# A minibinder against a YARHG domain-containing protein

A tryptophan, with its broad indole ring, is the most distinctive residue of this site on a YARHG domain-containing protein from Hyphomicrobiales. Its partner is a helical minibinder of 89 residues. Every structure and every effect on binding described here comes from computation, not experiment.

Target sequence: MTVFRILSASIAAAVTATSLLAAPAALAQDYWSQSCGDLWYRRNAIYAANGYCFKTERALRVFGNNGCRFYVEADVPMSRAERAEIDIIRSVEARKGC

Starting binder: SMEEAEGLMEPLAKAFQGVVADPSSDDALKAFNKAFVDASTGVSQLNSKLRRELKRAGGKDPRVKEQLAVIKEMKAAQGAMLQTTLAII

The two are predicted to dock like this:
């Protein structure tokens, strides 16, 4: 398939530069195959890593609030990459009916 | 169908090229995110269908095995594009 071969060639060139650092993570990016619980965890782990102070019992039980700094979700500092991943996960959660 | 999955991969590749061309563009990133969700969902759903079909055939259907190998390549391509996108933006 011409399109598939072009995709493979383009990705090989770009991925060669970065794949040494994140090859295992590429396999973990199949969000659709993950459970609602796993998606919830991955999304909130990003918030936890950036100092969000959780309010729900579920999140408190899983992550805790030790050393948290931000009580308003919108105030949590995040990189563009972190925000993009959260947006993707939320989109997949919505499609799965989570 | 394989044709539907291939149809989802083409917009993803084009959106990825847009992000590579301008990693700071919010519009390019939004286009990539939508195309990625569409393609990854569609390819994963096809993968599930084909795996059920192979199981019903007793694990011995060379055409379905070949199609699953193509699906594996598509998933790898999707993952690599996402990983690169997250690294350059």
């Amino acid at each position: 398939m011409t399109v598939f071969r072009i995709l493979s060639a383009s990705i090989a060139a770009a991925v060669t530069a970065t794949s040494l650092l994140a090859a295992p993570a590429a396999l973990a990016q199949d969000y659709w195959s993950q459970s609602c619980g796993d998606l919830w965890y991955r999304r909130n782990a990003i918030y936890a890593a950036n100092g969000y102070c959780f309010k729900t019992e579920r999140a408190l039980r899983v992550f805790g609030n030790n050393g948290c700094r931000f009580y308003v979700e919108a105030d949590v500092p995040m990189s563009r990459a972190e925000r993009a991943e959260i947006d993707i996960i939320r989109s997949v959660e919505a499609r799965k009916g989570c | 169908s394989m044709e539907e999955a291939e149809g989802l991969m083409e917009p993803l590749a084009k959106a990825f090229q847009g992000v590579v061309a301008d990693p700071s563009s919010d519009d390019a990133l939004k286009a990539f995110n939508k195309a990625f969700v569409d393609a990854s969902t569609g390819v994963s759903q096809l993968n599930s269908k084909l795996r059920r079909e192979l199981k019903r055939a007793g694990g011995k259907d060379p055409r379905v095995k070949e199609q699953l190998a193509v699906i594996k390549e598509m998933k790898a391509a999707q993952g690599a594009m996402l990983q690169t996108t997250l690294a350059i933006i």

At the outset, binder helix 2 runs along the target's Ala84, Ile88 and Val92 and reaches Tyr31 and the tryptophan, Trp32. The binder's Asp26, Asp38 and Lys75 form salt bridges with the target's Arg80, Arg95 and Asp30, respectively. Edits always refer to the binder, and each mutant is compared with the reference, the best design so far.

## 1. p.Gln17Glu and p.Thr41Ile

Gln17, in helix 1, has no steady target contact, while Thr41, in helix 2, rests against the target's Trp32. When introduced into this binder, the two edits improve predicted binding, and the mutant becomes the reference.

Glu17 hydrogen-bonds to the target's Ser10, and Ile41 touches both Trp32 and Arg95. Elsewhere, binder Thr84 gains a hydrogen bond to target Thr18, while binder Val37 loses contact with target Val92 and Arg95. Replacing a hydroxyl with hydrocarbon plausibly suits the indole ring, although either edit could account for the gain.

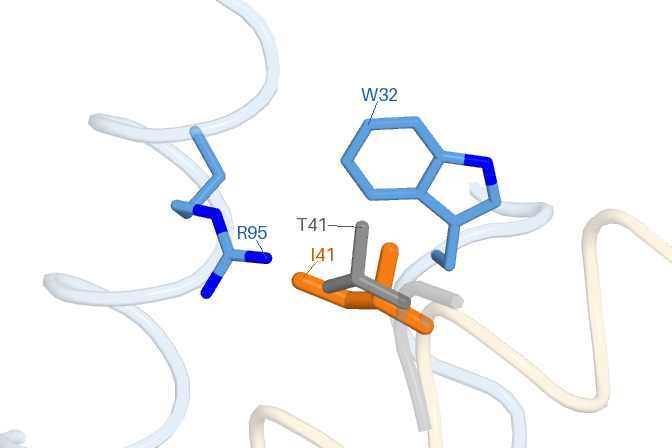
Position 41 in p.Thr41Ile beside Trp32 and Arg95, with the old side chain gray, the new one orange and target residues blue. Here and below, any dashes link polar atoms that lie close in one sampled model; only those that persist from model to model count as bonds in the text.

## 2. p.Ala13His and p.Ile89Tyr

Ala13, in helix 1, grazes the target's Leu7 and Ser10. The C-terminal Ile89 lies against the target's Arg80 and Ala81. Computed for this pair: much weaker binding. The reference stands.

The mutant cannot be placed reliably on the target, so its contacts are unknown. Either new ring might be too bulky for its surroundings.

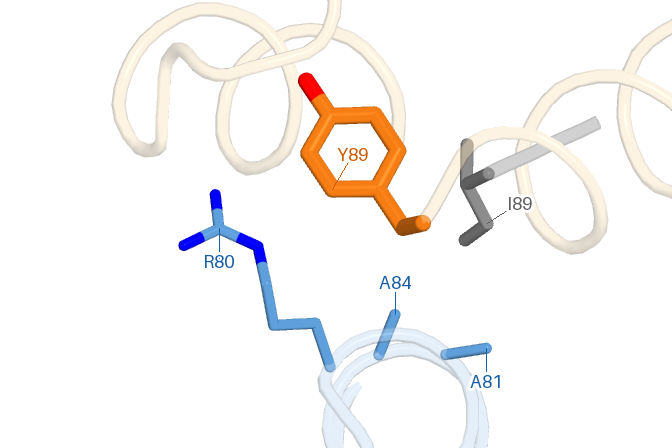
The p.Ile89Tyr edit with the target's Arg80, Ala81 and Ala84.

## 3. p.Asn33Arg and p.Thr84Ile

Asn33, in helix 2, contacts the target's Ile88, and Thr84, in helix 3, hydrogen-bonds to its Thr18. The likely effect of these edits is that binding gets neither stronger nor weaker, and neither is kept.

Arg33 lies along the target's Asp87 and Ile88 without forming a salt bridge. Ile84, lacking a hydroxyl, only brushes Thr18. A small gain and a small loss may cancel, or both may be unimportant.

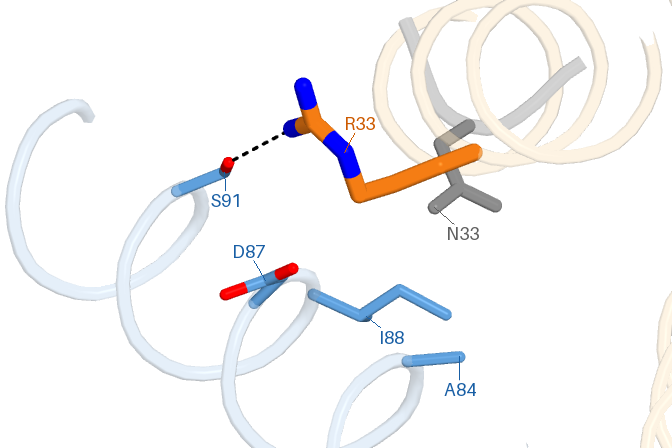
The p.Asn33Arg edit with the target's Ala84, Asp87, Ile88 and Ser91.

## 4. p.Glu10Thr and p.Ser25Met

Glu10, in helix 1, skims the target's Ile6 and Leu7, and the loop residue Ser25 skims its Arg80. For the modelled complex, this variant is an affinity-reducing change, and it is dropped.

Thr10 has no steady contact, and Met25 still only grazes Arg80. Binder Leu82 gains contact with target Tyr31, but binder Ser44 loses a hydrogen bond to target Asp30. That loss may contribute, as may threonine's low helix propensity, but the contacts offer no clear explanation.

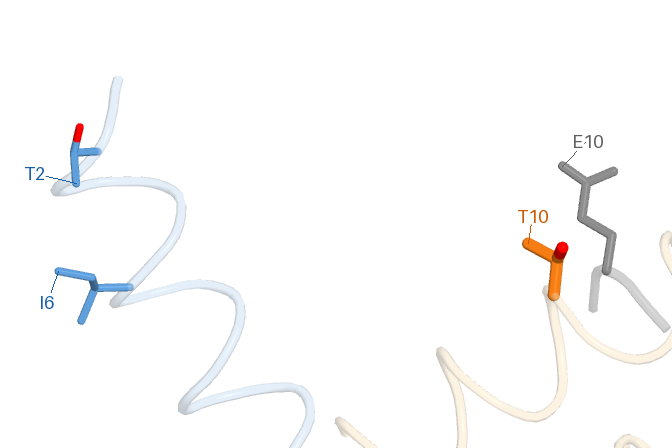
The p.Glu10Thr edit with the target's Thr2 and Ile6.

## 5. p.Asp38Gln and p.Ile89Tyr

Asp38, in helix 2, forms a salt bridge with the target's Arg95, and Ile89 sits against its Arg80 and Ala81. If the binder is edited at both positions, it is predicted to bind far less strongly. The reference is unchanged.

No dependable binding mode emerges. Tyr89 is shared with mutant 2, which suggests that this corner accommodates a large ring poorly. It is never tested alone, however, and Gln38 also removes a charge.

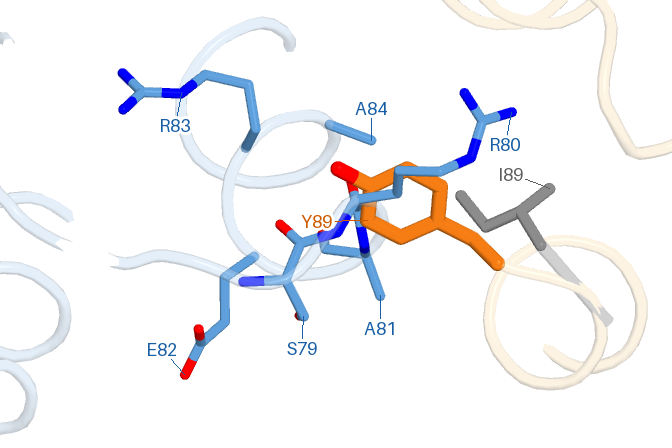
The p.Ile89Tyr edit laid onto the earlier design's pose, beside target residues Ser79 to Ala84.

## 6. p.Ala13Glu, p.Ser40Gln, p.Val64Leu and p.Gln67Glu

Ala13 lightly contacts the target's Leu7 and Ser10, and Ser40, in helix 2, just reaches its Gln29. Val64 and Gln67, in helix 3, have no steady target contact. Introduced together, these edits improve computed binding, and all four enter the reference.

Gln40 hydrogen-bonds to the backbone of the target's Gln29, Tyr31 and Trp32 and nestles against Asp30 and Trp32. The other new residues make no lasting contact. Binder Val37 regains target Val92 and binder Leu82 meets target Tyr31, while the binder's Ser44, Gln45 and Thr84 lose their respective interactions with Asp30, Trp32 and Thr18. The longer reach of Gln40 is a plausible source of the gain, though it is not isolated.

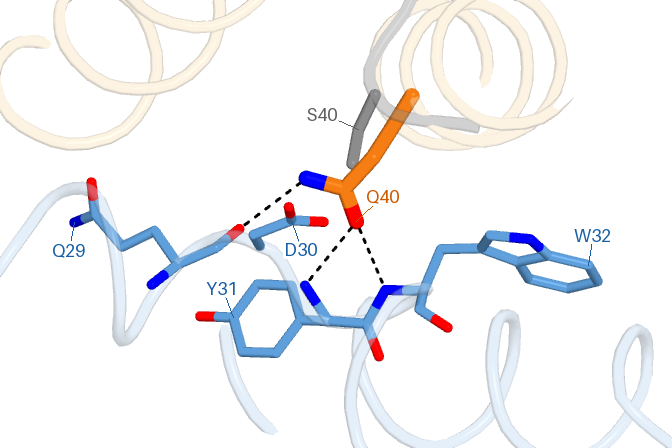
The p.Ser40Gln edit with the target's Gln29, Asp30, Tyr31 and Trp32.

## 7. p.Glu13Asp, p.Pro23Glu and p.Asp38Asn

Glu13 has no steady contact, the loop residue Pro23 makes a backbone hydrogen bond to the target's Arg80, and Asp38 pairs with its Arg95. Computed for these edits: essentially unaltered binding. They are not retained.

Asp13 brushes the target's Thr2, Glu23 preserves the backbone bond, and Asn38 hydrogen-bonds to Arg95. Binder Gln45 also returns to target Trp32. A neutral partner thus appears adequate for Arg95, which points further toward Tyr89 as the difficulty in mutant 5.

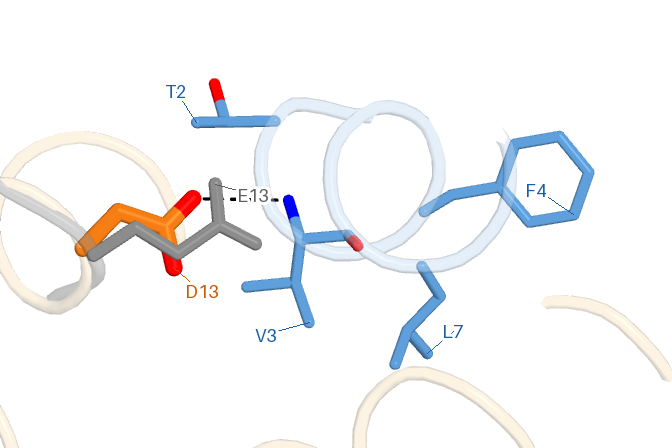
The p.Glu13Asp edit with the target's Thr2, Val3, Phe4 and Leu7.

## 8. p.Ala5Leu and p.Thr84Ala

Ala5, in helix 1, makes no steady target contact, and Thr84 now only grazes the target's Thr18. The expected effect of the edits is that binding stays about the same, so the reference remains.

Neither new side chain engages the target, although binder Glu6 picks up target Val3. Together with mutant 3, this suggests that the hydroxyl at binder position 84 is dispensable.

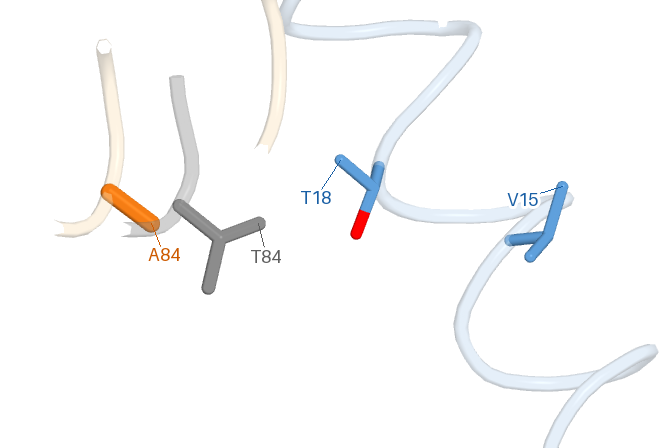
The p.Thr84Ala edit with the target's Val15 and Thr18.

## 9. p.Glu6Pro, p.Gln40Arg, p.Ile41Phe and p.Lys75Arg

Glu6, in helix 1, has no steady contact. Gln40 bonds to the target backbone at Gln29, Tyr31 and Trp32, Ile41 touches the target's Trp32 and Arg95, and Lys75, in helix 3, pairs with its Asp30. In the modelled complex, this variant is strongly affinity-reducing, and it is discarded.

The binder's position on the target becomes uncertain. Proline may disrupt helix 1, and the larger side chains may crowd the region around Asp30 and Trp32. These possibilities cannot be separated.

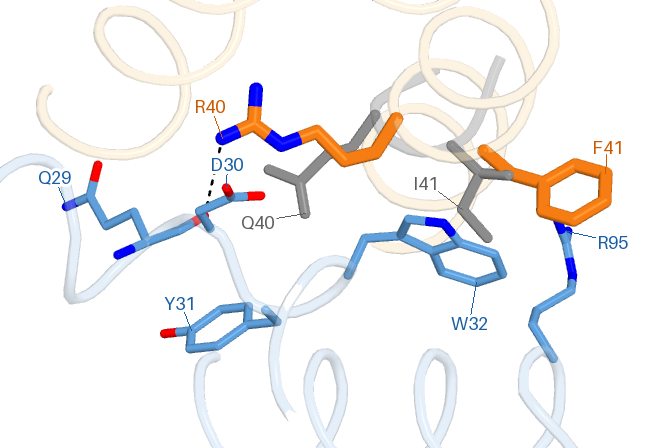
The p.Gln40Arg and p.Ile41Phe edits with the target's Gln29 to Trp32 and Arg95.

## 10. p.Ser24Glu, p.Asn33Ile and p.Ala76Glu

The loop residue Ser24 skims the target's Arg80, Asn33 meets its Ile88, and Ala76, in helix 3, has no steady contact. Edited in this way, the binder is expected to bind more strongly, and the mutant becomes the reference.

Ile33 covers the target's Ala84 as well as Ile88, whereas Glu24 and Glu76 merely brush its Arg80 and Ser19, respectively. A compact aliphatic group probably suits this nonpolar patch better than asparagine or the arginine of mutant 3, though the glutamates may contribute too.

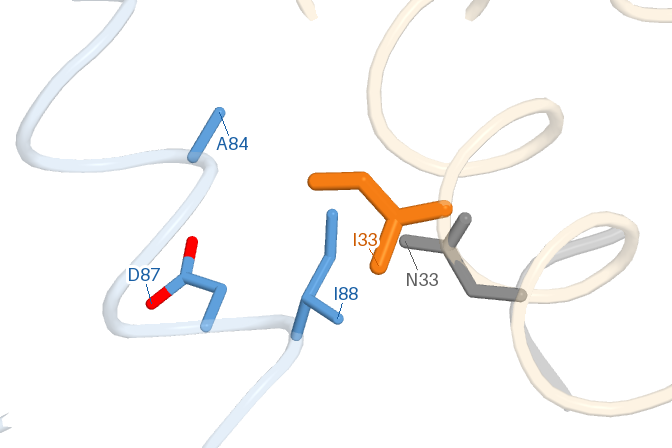
The p.Asn33Ile edit with the target's Ala84, Asp87 and Ile88.

## 11. p.Leu29Val and p.Gln40Met

Leu29, in helix 2, rests on the target's Ala84. Gln40 keeps its bonds to the target backbone and lies against Asp30 and Tyr31. When introduced, these edits have no appreciable effect on predicted binding and are not carried forward.

The pose shifts. Val29 only grazes the target's Arg80, and Met40 contacts its Asp30, Tyr31 and Trp32 without hydrogen bonds. Binder Glu24 gains a backbone bond to Arg80, and binder Lys75 presses against Asp30. Filling the space at position 40 may therefore matter as much as hydrogen bonding.

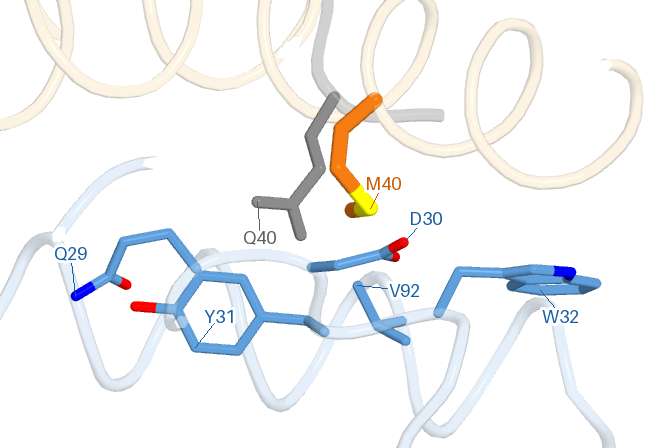
The p.Gln40Met edit with the target's Gln29 to Trp32 and Val92.

## 12. p.Leu29Ile, p.Gln45Glu and p.Glu73Ala

Leu29 contacts the target's Ala84, Gln45 in helix 2 brushes its Trp32, and Glu73 in helix 3 leans on its Val15. Computed for this set: about the same binding. The reference holds.

In a shifted pose, Ile29 skims the target's Arg80 and Ala84, Glu45 still brushes Trp32, and Ala73 loses contact. Binder Ile33 reaches target Asp87. Arg80 gives up its bonds to the binder's Pro23 and Asp26 and forms a salt bridge with Glu24, so one acidic partner apparently can replace another.

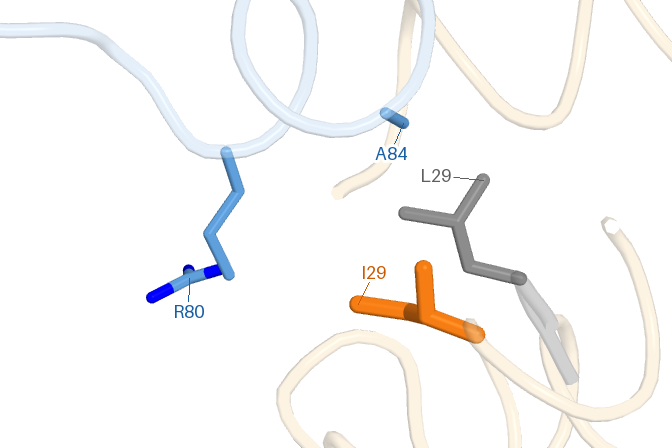
The p.Leu29Ile edit with the target's Arg80 and Ala84.

## 13. p.Ile33Phe, p.Ala77Asp and p.Ile89Thr

Ile33 covers the target's Ala84 and Ile88, and Ala77, in helix 3, grazes its Val15 and Thr18. Ile89 lies against the target's Arg80 and Ala81, with a backbone hydrogen bond to Arg80. The likely effect of these edits is that binding gets much weaker, and none is kept.

The binder shifts. Phe33 retains both partners, Asp77 has no steady contact, and Thr89 only skims Arg80. Losing the terminal packing and hydrogen bond is a plausible cause, although the bulk of Phe33 or the charge of Asp77 could also matter.

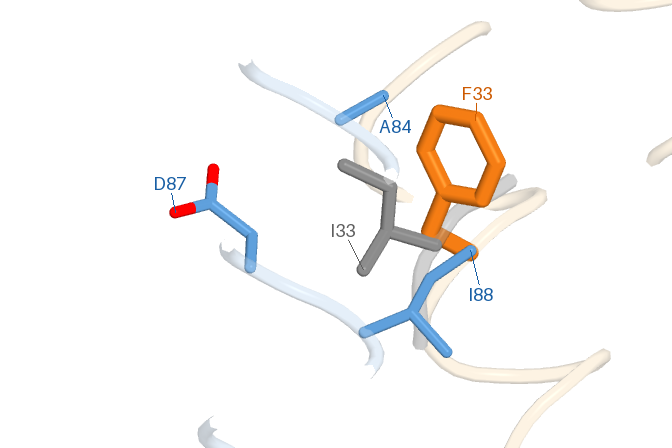
The p.Ile33Phe edit with the target's Ala84, Asp87 and Ile88.

## 14. p.Met74Tyr and p.Gln83Glu

Met74 and Gln83, both in helix 3, lightly touch the target's Val15 and Ala22, respectively. For the predicted complex, this variant is affinity-neutral, and the reference stays.

The pose moves, leaving Tyr74 without steady contact and Glu83 just touching the target's Thr18. Both positions seem too peripheral to contribute much.

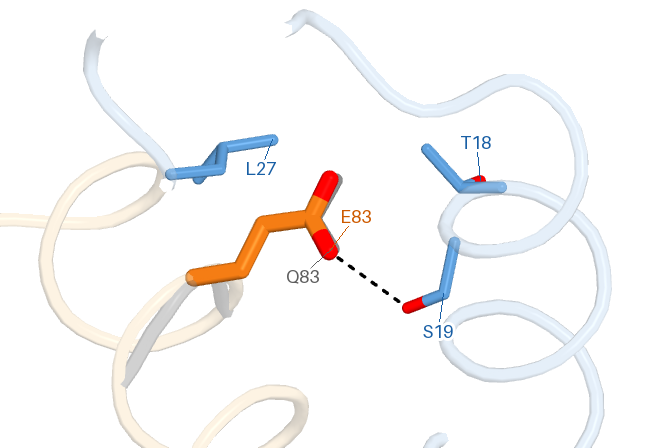
The p.Gln83Glu edit with the target's Thr18, Ser19 and Leu27, the old binder laid onto the new pose.

## 15. p.Asp38Glu and p.Glu76Asp

Asp38 pairs with the target's Arg95, and Glu76 brushes its Ser19. With these edits, the binder is predicted to bind about as strongly as before, and they are set aside.

Despite a shift in pose, Glu38 maintains the salt bridge, while Asp76 has no steady contact. The flexible Arg95 presumably accommodates either length of acid.

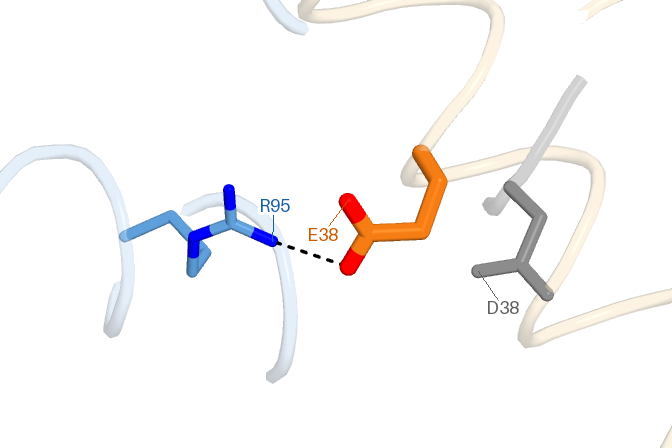
The p.Asp38Glu edit with the target's Arg95.

## 16. p.Pro23Tyr and p.Val37Tyr

Pro23 bonds through its backbone to the target's Arg80. Val37, in helix 2, fits against the target's Ile88, Ser91 and Val92. When introduced into this binder, the edits greatly impair modelled binding, and the reference is retained.

Tyr23 keeps the backbone bond, but Tyr37 contacts only Ser91, and binder Leu29 loses target Ala84. The ring at position 37 is probably too large for the space between the helices, though an effect of Tyr23 is not excluded.

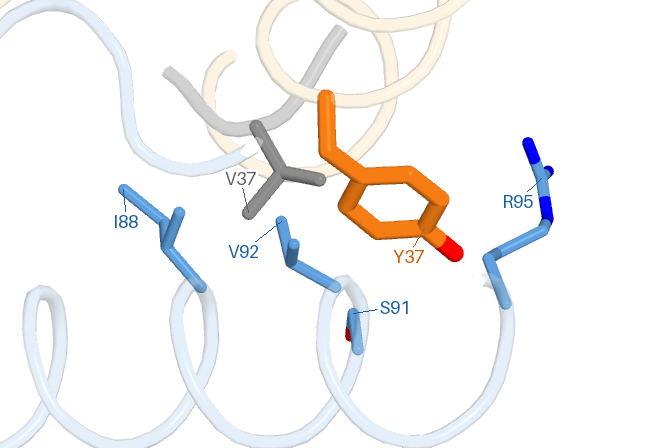
The p.Val37Tyr edit with the target's Ile88, Ser91, Val92 and Arg95.

## The resulting design

The best design is mutant 10, which also carries the edits of mutants 1 and 6. It is predicted to bind far better than the starting binder, with a confidently modelled interface.

Final binder: SMEEAEGLMEPLEKAFEGVVADPESDDALKAFIKAFVDAQIGVSQLNSKLRRELKRAGGKDPRLKEELAVIKEMKEAQGAMLQTTLAII

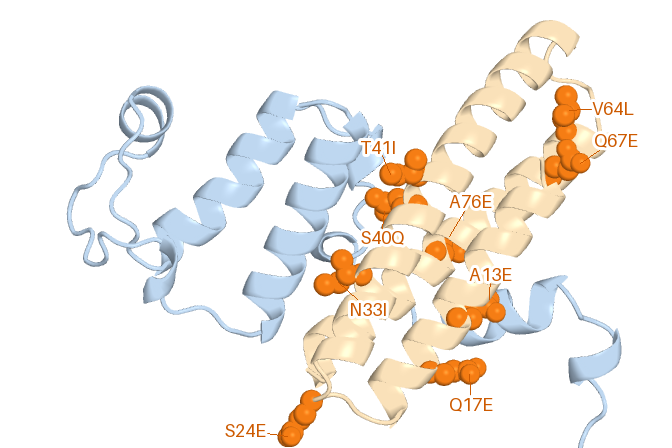
The whole final complex, with the target pale blue, the binder pale orange and side chains that differ from the start as orange spheres.

## What this target asks of a binder

The predictions favor a nonpolar face on binder helix 2: Leu29, Ile33, Phe36 and Val37 along the target's Ala84, Ile88 and Val92, and Ile41 against its Trp32. Position 40 suits a long, uncharged side chain, glutamine or methionine, beside target residues Gln29 to Trp32. Further along the binder, Leu82 meets the target's Tyr31 and Ile88, Leu86 its Ala81, and Ile89 its Arg80 and Ala81.

The polar contacts appear more adaptable. The target's Arg80 takes a backbone hydrogen bond and an acid from binder position 24 or 26, and its Arg95 accepts aspartate, glutamate or asparagine at position 38. The binder's Lys75 pairs with target Asp30.

The predictions argue against replacing Ile89 with tyrosine or threonine, and against aromatic rings at binder positions 33, 37 and 41. Each of these preferences is inferred from mutants carrying several edits, so none is established for a single position.